# Fitting a nanobody to the strands of a DUF1330 protein

A site made mostly of β-strands poses a mixed chemical problem. Backbone groups need hydrogen-bond partners, nonpolar side chains favor burial, and nearby charges are costly to shield from water. The target here, a DUF1330 domain-containing protein from Alphaproteobacteria, presented such a site to a nanobody. All structures and binding outcomes were computed, and none was measured.

Target sequence: MRRMMAEFVDPARDALAAFRELPDDRPIMMLNLIRYRPRAVYPAAHPLIGEEISGKDAYGRYRREAAAPFERAGGEQIWAGAPDLTVIGPRDENWDLAFIARYPTGAAFIAMLKDPDYQAAVVHRQAGVADSRLIRCGEPGR

Starting nanobody: QVQLVESGGGLVQPGRSLRLSCAASGYIVGNYAMAWYRQAPGKQRELVASIDPFDFIKYADSVKGRFTISRDNGKNTVYLQMNSLKPEDTAVYYCNVGLFNYWGQGTQVTVSS

The two are predicted to dock like this:
Amino acid sequence: MRRMMAEFVDPARDALAAFRELPDDRPIMMLNLIRYRPRAVYPAAHPLIGEEISGKDAYGRYRREAAAPFERAGGEQIWAGAPDLTVIGPRDENWDLAFIARYPTGAAFIAMLKDPDYQAAVVHRQAGVADSRLIRCGEPGR
Amino acid sequence: QVQLVESGGGLVQPGRSLRLSCAASGYIVGNYAMAWYRQAPGKQRELVASIDPFDFIKYADSVKGRFTISRDNGKNTVYLQMNSLKPEDTAVYYCNVGLFNYWGQGTQVTVSS
């Protein structure tokens, strides 16, 4: 039986439209799950095409290059963990990194995505990430 | 139960150094954004330095180049190395886990001739 693998790397257009319509009067938490590619895959025209770069190392480049637009947006990396085991979920679902980033508003997150420095950095995320989840959450205590 | 215990404060002369420690229990310091704040009498509490789980570090302008935040995950401890101390650095220094607004009880630093 053929296994179908979905890859979720970039935000969907309709998900971003829904995101913009959510309340924007308080901070948001962005919950992240990341699974790396074994090897990074860059576009054919990119200077790093053909380099032996791991997905993890490409994601590291993304994080370094996105740091300035992240900071300008007021982002903070408030929690991170290394997933050991998916206790409930598909048996073959594995994650390499989990973290939570806080933004002062949803608009701040959108502004980061539009920042030219972020747009220059995002190619490294696309090259390094095999699969991901990005989930907008409110503050704890509801 | 979460506990944050600051230590390493004291009375020192200007130009000297101190190293503050924040020992944590009930949390793994490497999983959380951690910060040092300070509060002088009659002043608002202010951020001094922060370190996130990916080692991104921020400093208040007033301490850049003089103070260094660091983390030792093996000891579950966050440090603040304070060099070239000035009378203006006199304050109670607090360790903080920002996500849950948890604070230690503070350690007094007094810089005086």
């Amino acid at each position: 039986m053929r296994r179908m693998m979905a890859e979720f790397v970039d935000p969907a257009r309709d998900a971003l439209a829904a995101f913009r319509e959510l309340p924007d009067d308080r901070p948001i938490m962005m919950l992240n799950l990341i699974r790396y590619r074994p090897r990074a895959v860059y576009p054919a025209a990119h200077p790093l095409i053909g380099e032996e770069i791991s997905g993890k190392d490409a994601y590291g480049r993304y994080r370094r290059e996105a740091a300035a637009p992240f900071e300008r947006a007021g982002g903070e990396q408030i929690w991170a963990g290394a997933p050991d085991l998916t206790v409930i979920g598909p048996r073959d679902e594995n994650w390499d990194l989990a973290f939570i980033a806080r933004y002062p508003t949803g608009a701040a997150f959108i502004a980061m995505l539009k920042d030219p420095d972020y747009q220059a950095a995002v190619v490294h995320r696309q090259a390094g990430v095999a699969d991901s989840r990005l989930i907008r959450c409110g503050e704890p205590g509801r | 139960q979460v506990q944050l215990v600051e230590s390493g404060g004291g009375l020192v002369q200007p130009g000297r150094s101190l190293r503050l420690s924040c020992a944590a229990s009930g949390y793994i310091v490497g999983n959380y954004a951690m910060a040092w704040y300070r509060q002088a009498p009659g002043k608002q509490r202010e951020l001094v330095a922060s370190i996130d789980p990916f080692d991104f570090i921020k400093y208040a302008d007033s301490v850049k180049g003089r103070f260094t935040i660091s983390r030792d995950n093996g000891k579950n401890t966050v440090y603040l190395q304070m060099n070239s101390l000035k009378p203006e650095d006199t304050a109670v220094y607090y360790c903080n886990v920002g996500l849950f607004n948890y604070w230690g009880q503070g350690t007094q630093v007094t810089v005086s001739s």

Numbering runs sequentially along each chain, without an antibody scheme. Substitutions were always in the nanobody, and each variant was built on and compared with the baseline, the best design so far.

## 1. Tyr32Leu and Lys58Leu

Tyr32 in CDR1 rested against target Trp79, and Lys58 in CDR2 against target Glu71. Changing both to leucine caused a large predicted loss. No reliable binding pose emerged, so the cost of removing the aromatic ring could not be separated from that of removing the charge.

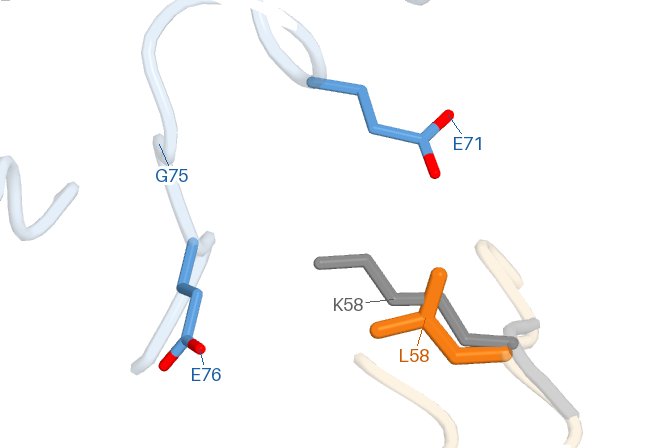
Lys58Leu, overlaid on the baseline pose near target Glu71, Gly75 and Glu76, with the old side chain gray, the new one orange and target residues blue. Each close-up shows one of several predicted models, with close polar atoms joined by dashes; the description keeps to bonds found in a majority of the models.

## 2. Gly98Lys and Leu99Phe

In CDR3, Gly98 had no consistent partner, while Leu99 touched target Ile78. The variant was a better predicted binder and became the baseline.

Lys98 formed a salt bridge with target Glu76, and the new phenylalanine reached target Ile78 and Ile100. Elsewhere, binder Asp52 gained a hydrogen bond to target Gln77, and binder Phe56 met target Arg63. Charge pairing and broader nonpolar contact may both have helped.

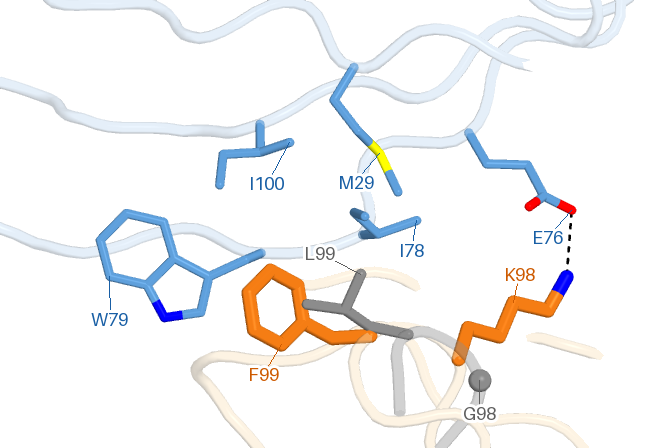
Gly98Lys and Leu99Phe near target Glu76, Ile78 and Ile100.

## 3. Pro53Val and Lys58His

These CDR2 substitutions replaced Pro53, which lay against target Trp79 and Ala80, and Lys58, beside target Glu71. Predicted affinity decreased sharply, and the complex could not be modelled with confidence. Valine may have loosened the loop, or the shorter, mostly neutral histidine may have been a poor stand-in for lysine.

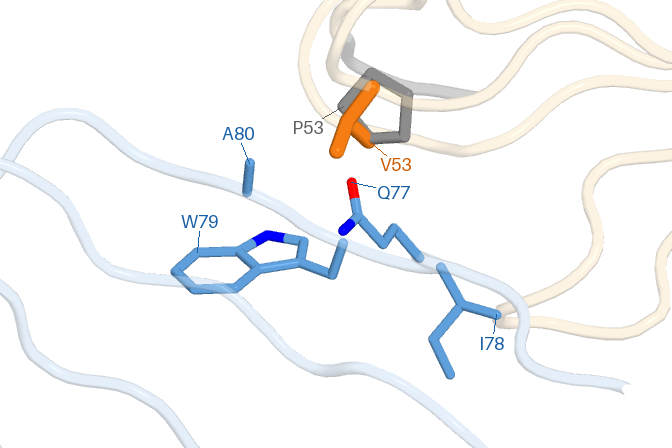
Pro53Val beside target Gln77, Trp79 and Ala80.

## 4. Phe99Tyr

This substitution added a hydroxyl to the CDR3 ring that contacted target Ile78 and Ile100. The result was a predicted gain, and it was kept.

Tyr99 still touched Ile78 but now also contacted and hydrogen-bonded to target Glu76 and Arg102. Binder Phe100 reached Ile78 too, although the Asp52 hydrogen bond and some Lys98 packing were lost. A hydroxyl can both donate and accept, which probably suited these oppositely charged neighbors.

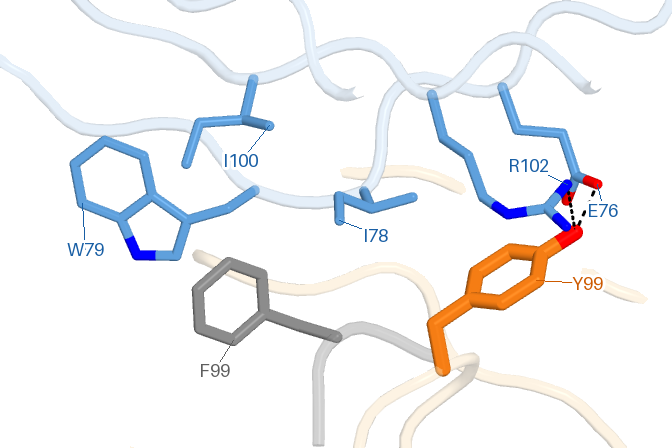
Phe99Tyr among target Glu76, Ile78 and Arg102.

## 5. Lys58Tyr

Lys58, in contact with target Glu71, was this time changed alone. The variant underperformed in silico. Tyr58 found no lasting partner, suggesting that a flexible, positive side chain suited this acidic edge better than a rigid ring.

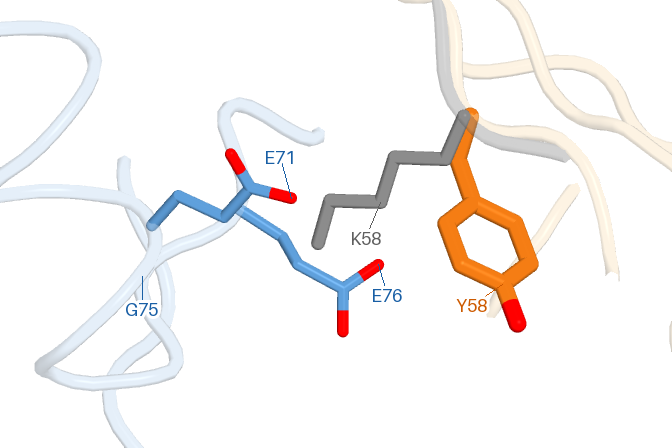
Lys58Tyr near target Glu71 and Glu76.

## 6. Asp52Tyr

Asp52 in CDR2 sat against target Gln77. With tyrosine there, predicted affinity was essentially unchanged, and the baseline stood.

Tyr52 touched and hydrogen-bonded to target Glu76, but binder Phe54 lost contact with target Phe99, and binder Phe100 with target Ile78. These changes may have cancelled out.

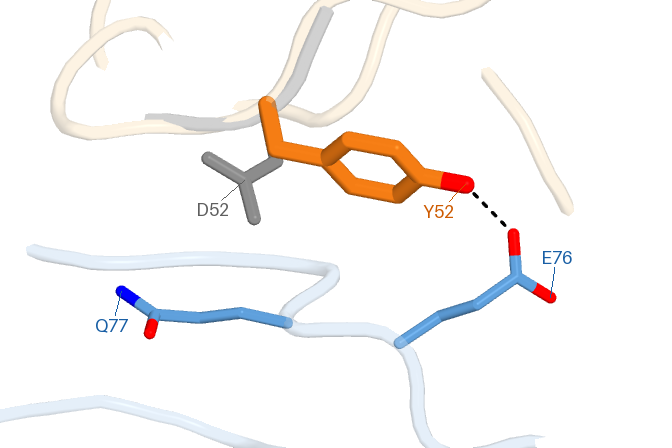
Asp52Tyr beside target Glu76 and Gln77.

## 7. Pro53Tyr and Tyr99Val

Pro53 adjoined target Trp79 and Ala80, while Tyr99 linked target Glu76, Ile78 and Arg102. The double variant was a far poorer predicted binder, with no dependable pose. Tyrosine might have crowded position 53, and valine could not supply the side-chain hydrogen bonds at 99. Either could have been responsible.

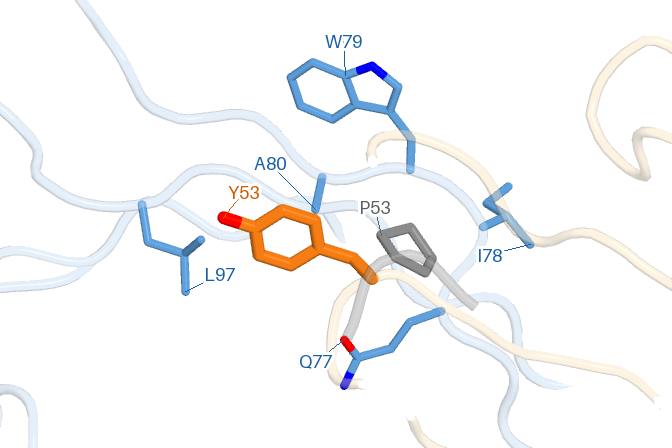
Pro53Tyr near target Gln77, Trp79, Ala80 and Leu97.

## 8. Asn31Ile and Pro53Val

Asn31 in CDR1 bonded to the backbone of target Ala80 through both its main chain and its side chain. Pro53 touched Ala80 and Trp79. Replacing both brought a large predicted loss.

Ile31 kept only the main-chain bond. Val53 retained proline's contacts and gained a backbone hydrogen bond to target Gln77, which binder Asp52 also bonded. Binder Lys58 shifted from target Glu71 to Glu76. These contacts did not explain so large a loss, though losing proline's rigidity may have contributed.

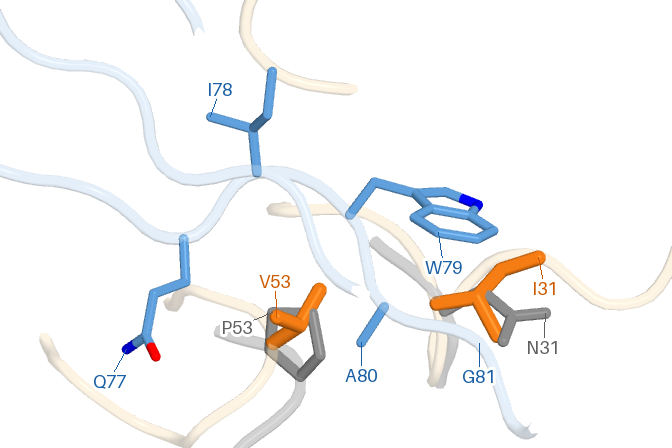
Asn31Ile and Pro53Val along target Gln77, Trp79 and Ala80.

## 9. Tyr32Gly and Phe56Ser

Tyr32 leaned on target Trp79, and Phe56 in CDR2 by now lay against target Ala67. With both rings removed, the variant outperformed the baseline in silico and replaced it.

Gly32 only grazed target Ile78, Ser56 had no regular partner, and binder Asn31 now touched Trp79. Shedding bulk perhaps let the loops settle more comfortably, but neither substitution was tested alone. Binder Phe100 lost contact with Ile78, and binder Lys58 with target Glu71, so that lysine contact was apparently dispensable here.

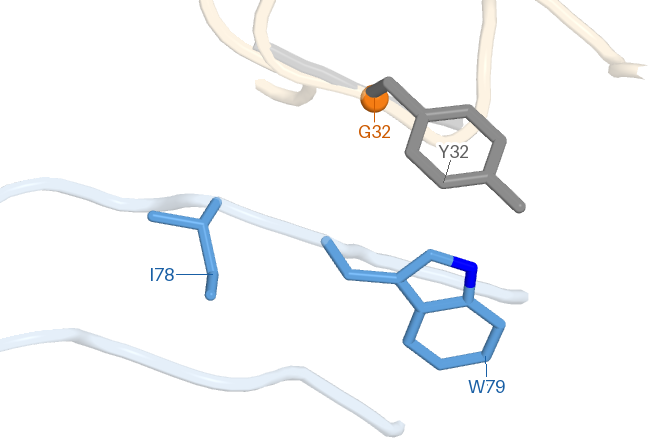
Tyr32Gly beside target Ile78 and Trp79.

## 10. Pro53Glu

Pro53 now nestled among target Gln77, Trp79 and Ala80. Glutamate made the design far inferior by the score and left its placement uncertain. This single substitution showed that the position itself was sensitive, plausibly because it needed proline's constrained backbone or could not bury a charge.

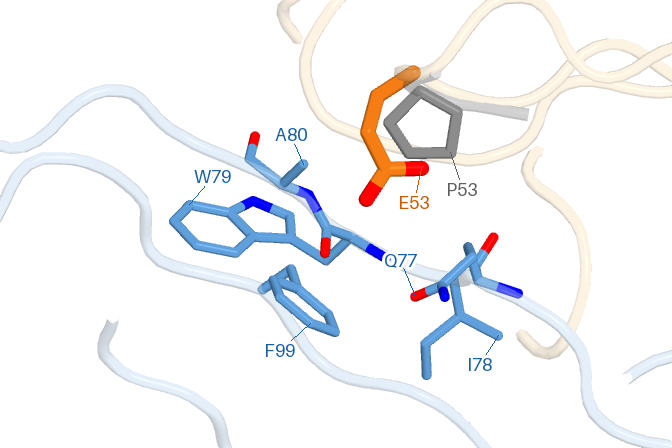
Pro53Glu, overlaid on the baseline pose near target Gln77, Trp79 and Ala80.

## 11. Asn31Gln

Glutamine lengthened the amide side chain that touched target Trp79 and bonded to the Ala80 backbone. Predicted affinity stayed about level, and Asn31 was retained. Gln31 preserved the Trp79 contact and main-chain bond but lost the side-chain bond, which therefore seemed to contribute little.

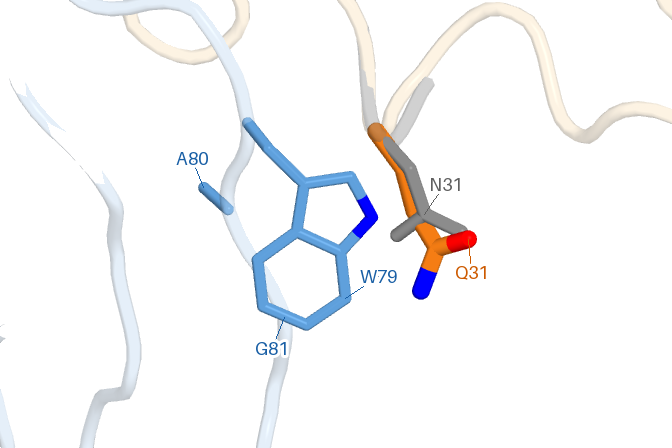
Asn31Gln beside target Trp79, Ala80 and Gly81.

## 12. Ala33Leu

Ala33 in CDR1 was joined to target Ile78 by a backbone hydrogen bond. Predicted affinity increased with leucine, which was carried forward.

Leu33 kept that bond and laid its side chain against target Glu76 and Ile78, while binder Phe100 gained contact with target Trp79. The larger nonpolar group likely filled available space without disturbing the backbone pairing.

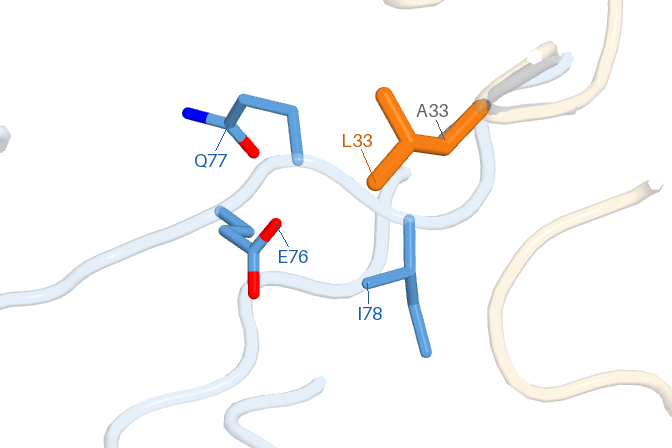
Ala33Leu alongside target Glu76, Gln77 and Ile78.

## 13. Tyr99Arg

Tyr99 covered target Ile78 and hydrogen-bonded to target Glu76 and Arg102. Arginine produced a much poorer predicted binder.

Arg99 still touched Ile78 and formed a salt bridge with Glu76, but it also brought positive charge close to Arg102. Repulsion and the loss of the ring probably outweighed the new ion pair.

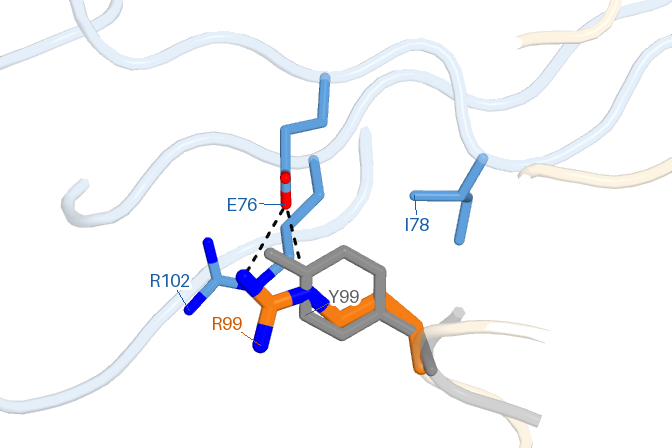
Tyr99Arg among target Glu76, Ile78 and Arg102.

## 14. Asp52Tyr

Asp52, still against target Gln77, was changed to tyrosine on the newer baseline. This time the result was a predicted loss.

Tyr52 again bonded to target Glu76, and binder Phe54 again left target Phe99. Binder Lys58 gained a salt bridge with target Glu71, and binder Phe100 touched target Ile78. The contacts did not account for the difference from variant 6, but a substitution's effect evidently depended on its background.

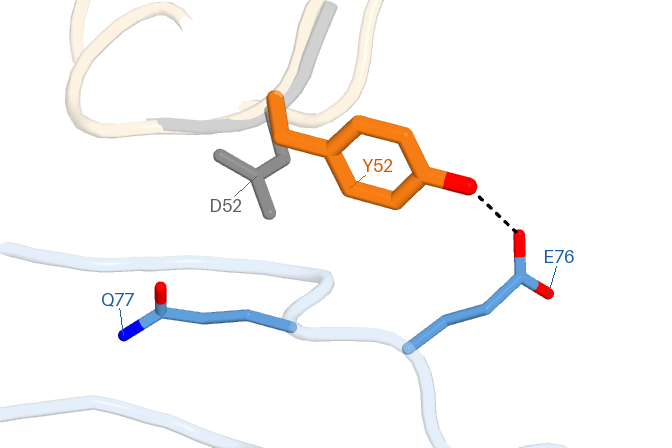
Asp52Tyr next to target Glu76 and Gln77.

## 15. Phe100Val

Binder Phe100 in CDR3 rested on target Trp79. The valine variant performed about equally in silico and was not adopted. Val100 made no persistent contact, implying that the aromatic contact had added little.

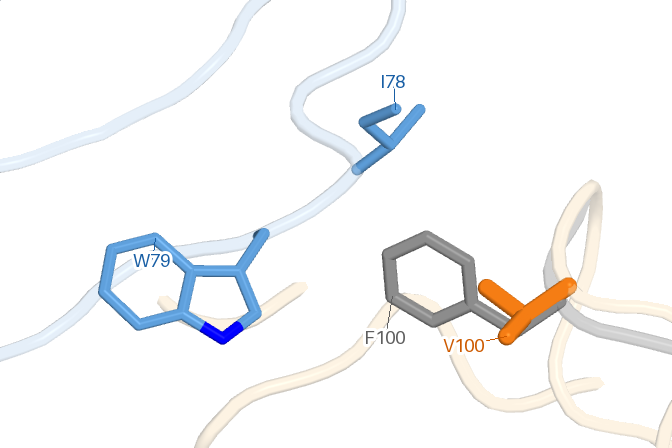
Phe100Val near target Ile78 and Trp79.

## 16. Asn31Met and Pro53Met

Asn31 touched target Trp79 and bonded to Ala80, while Pro53 contacted both of these and target Gln77. With methionine at each position, predicted affinity decreased steeply and no trustworthy pose was found. The effects could not be separated, but every variant lacking Pro53 had suffered a large predicted loss.

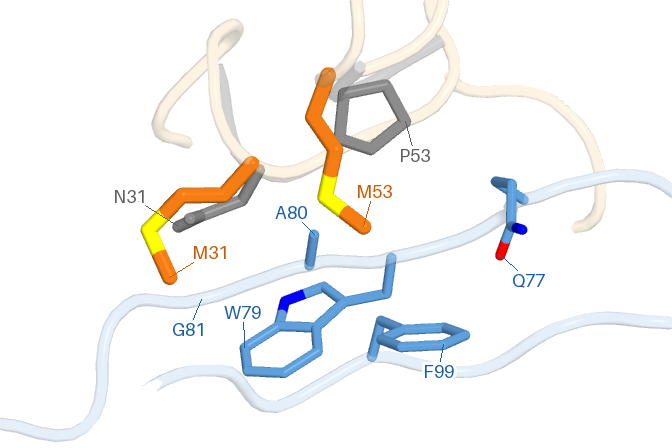
Asn31Met and Pro53Met, overlaid on the baseline pose near target Gln77, Trp79 and Ala80.

## The final design

Variant 12 was the best overall, carrying Tyr32Gly, Ala33Leu, Phe56Ser, Gly98Lys and Leu99Tyr. It was a far better predicted binder than the starting nanobody, and its interface was modelled with confidence.

Final nanobody: QVQLVESGGGLVQPGRSLRLSCAASGYIVGNGLMAWYRQAPGKQRELVASIDPFDSIKYADSVKGRFTISRDNGKNTVYLQMNSLKPEDTAVYYCNVKYFNYWGQGTQVTVSS

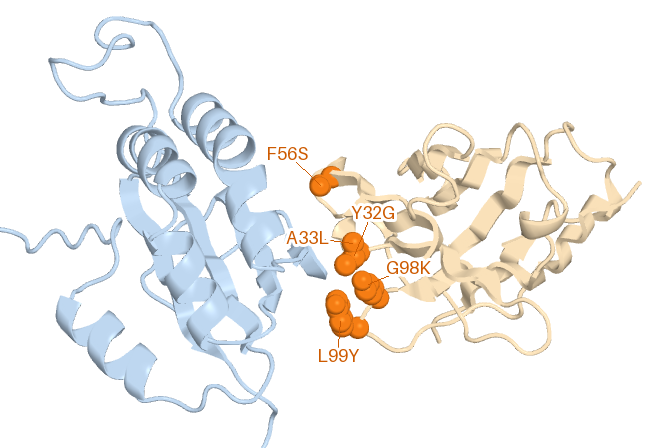
The final complex, with the target pale blue, the binder pale orange and side chains that differ from the start as orange spheres.

## What this target wants from a binder

The predictions favored a binder anchored along the target strand from Glu76 to Ala80. Binder positions 31 and 33 supplied backbone hydrogen bonds, with asparagine or glutamine acceptable at 31 and leucine preferred to alanine at 33. In CDR2, compact, rigid Pro53 sat beside Phe54, whose ring contacted target Arg63, Gln77, Ala80, Leu97 and Phe99 but was never varied. In CDR3, the favored design paired positive Lys98 with target Glu76 and placed a neutral, hydrogen-bonding ring, Tyr99, between target Glu76 and Arg102.

Small residues at binder positions 32 and 56 were favored as a pair, and position 100 did not need a ring. The predictions argued against replacing Pro53, putting tyrosine at 52 or 58, or adding a salt bridge at 99 that also brought a positive charge close to target Arg102.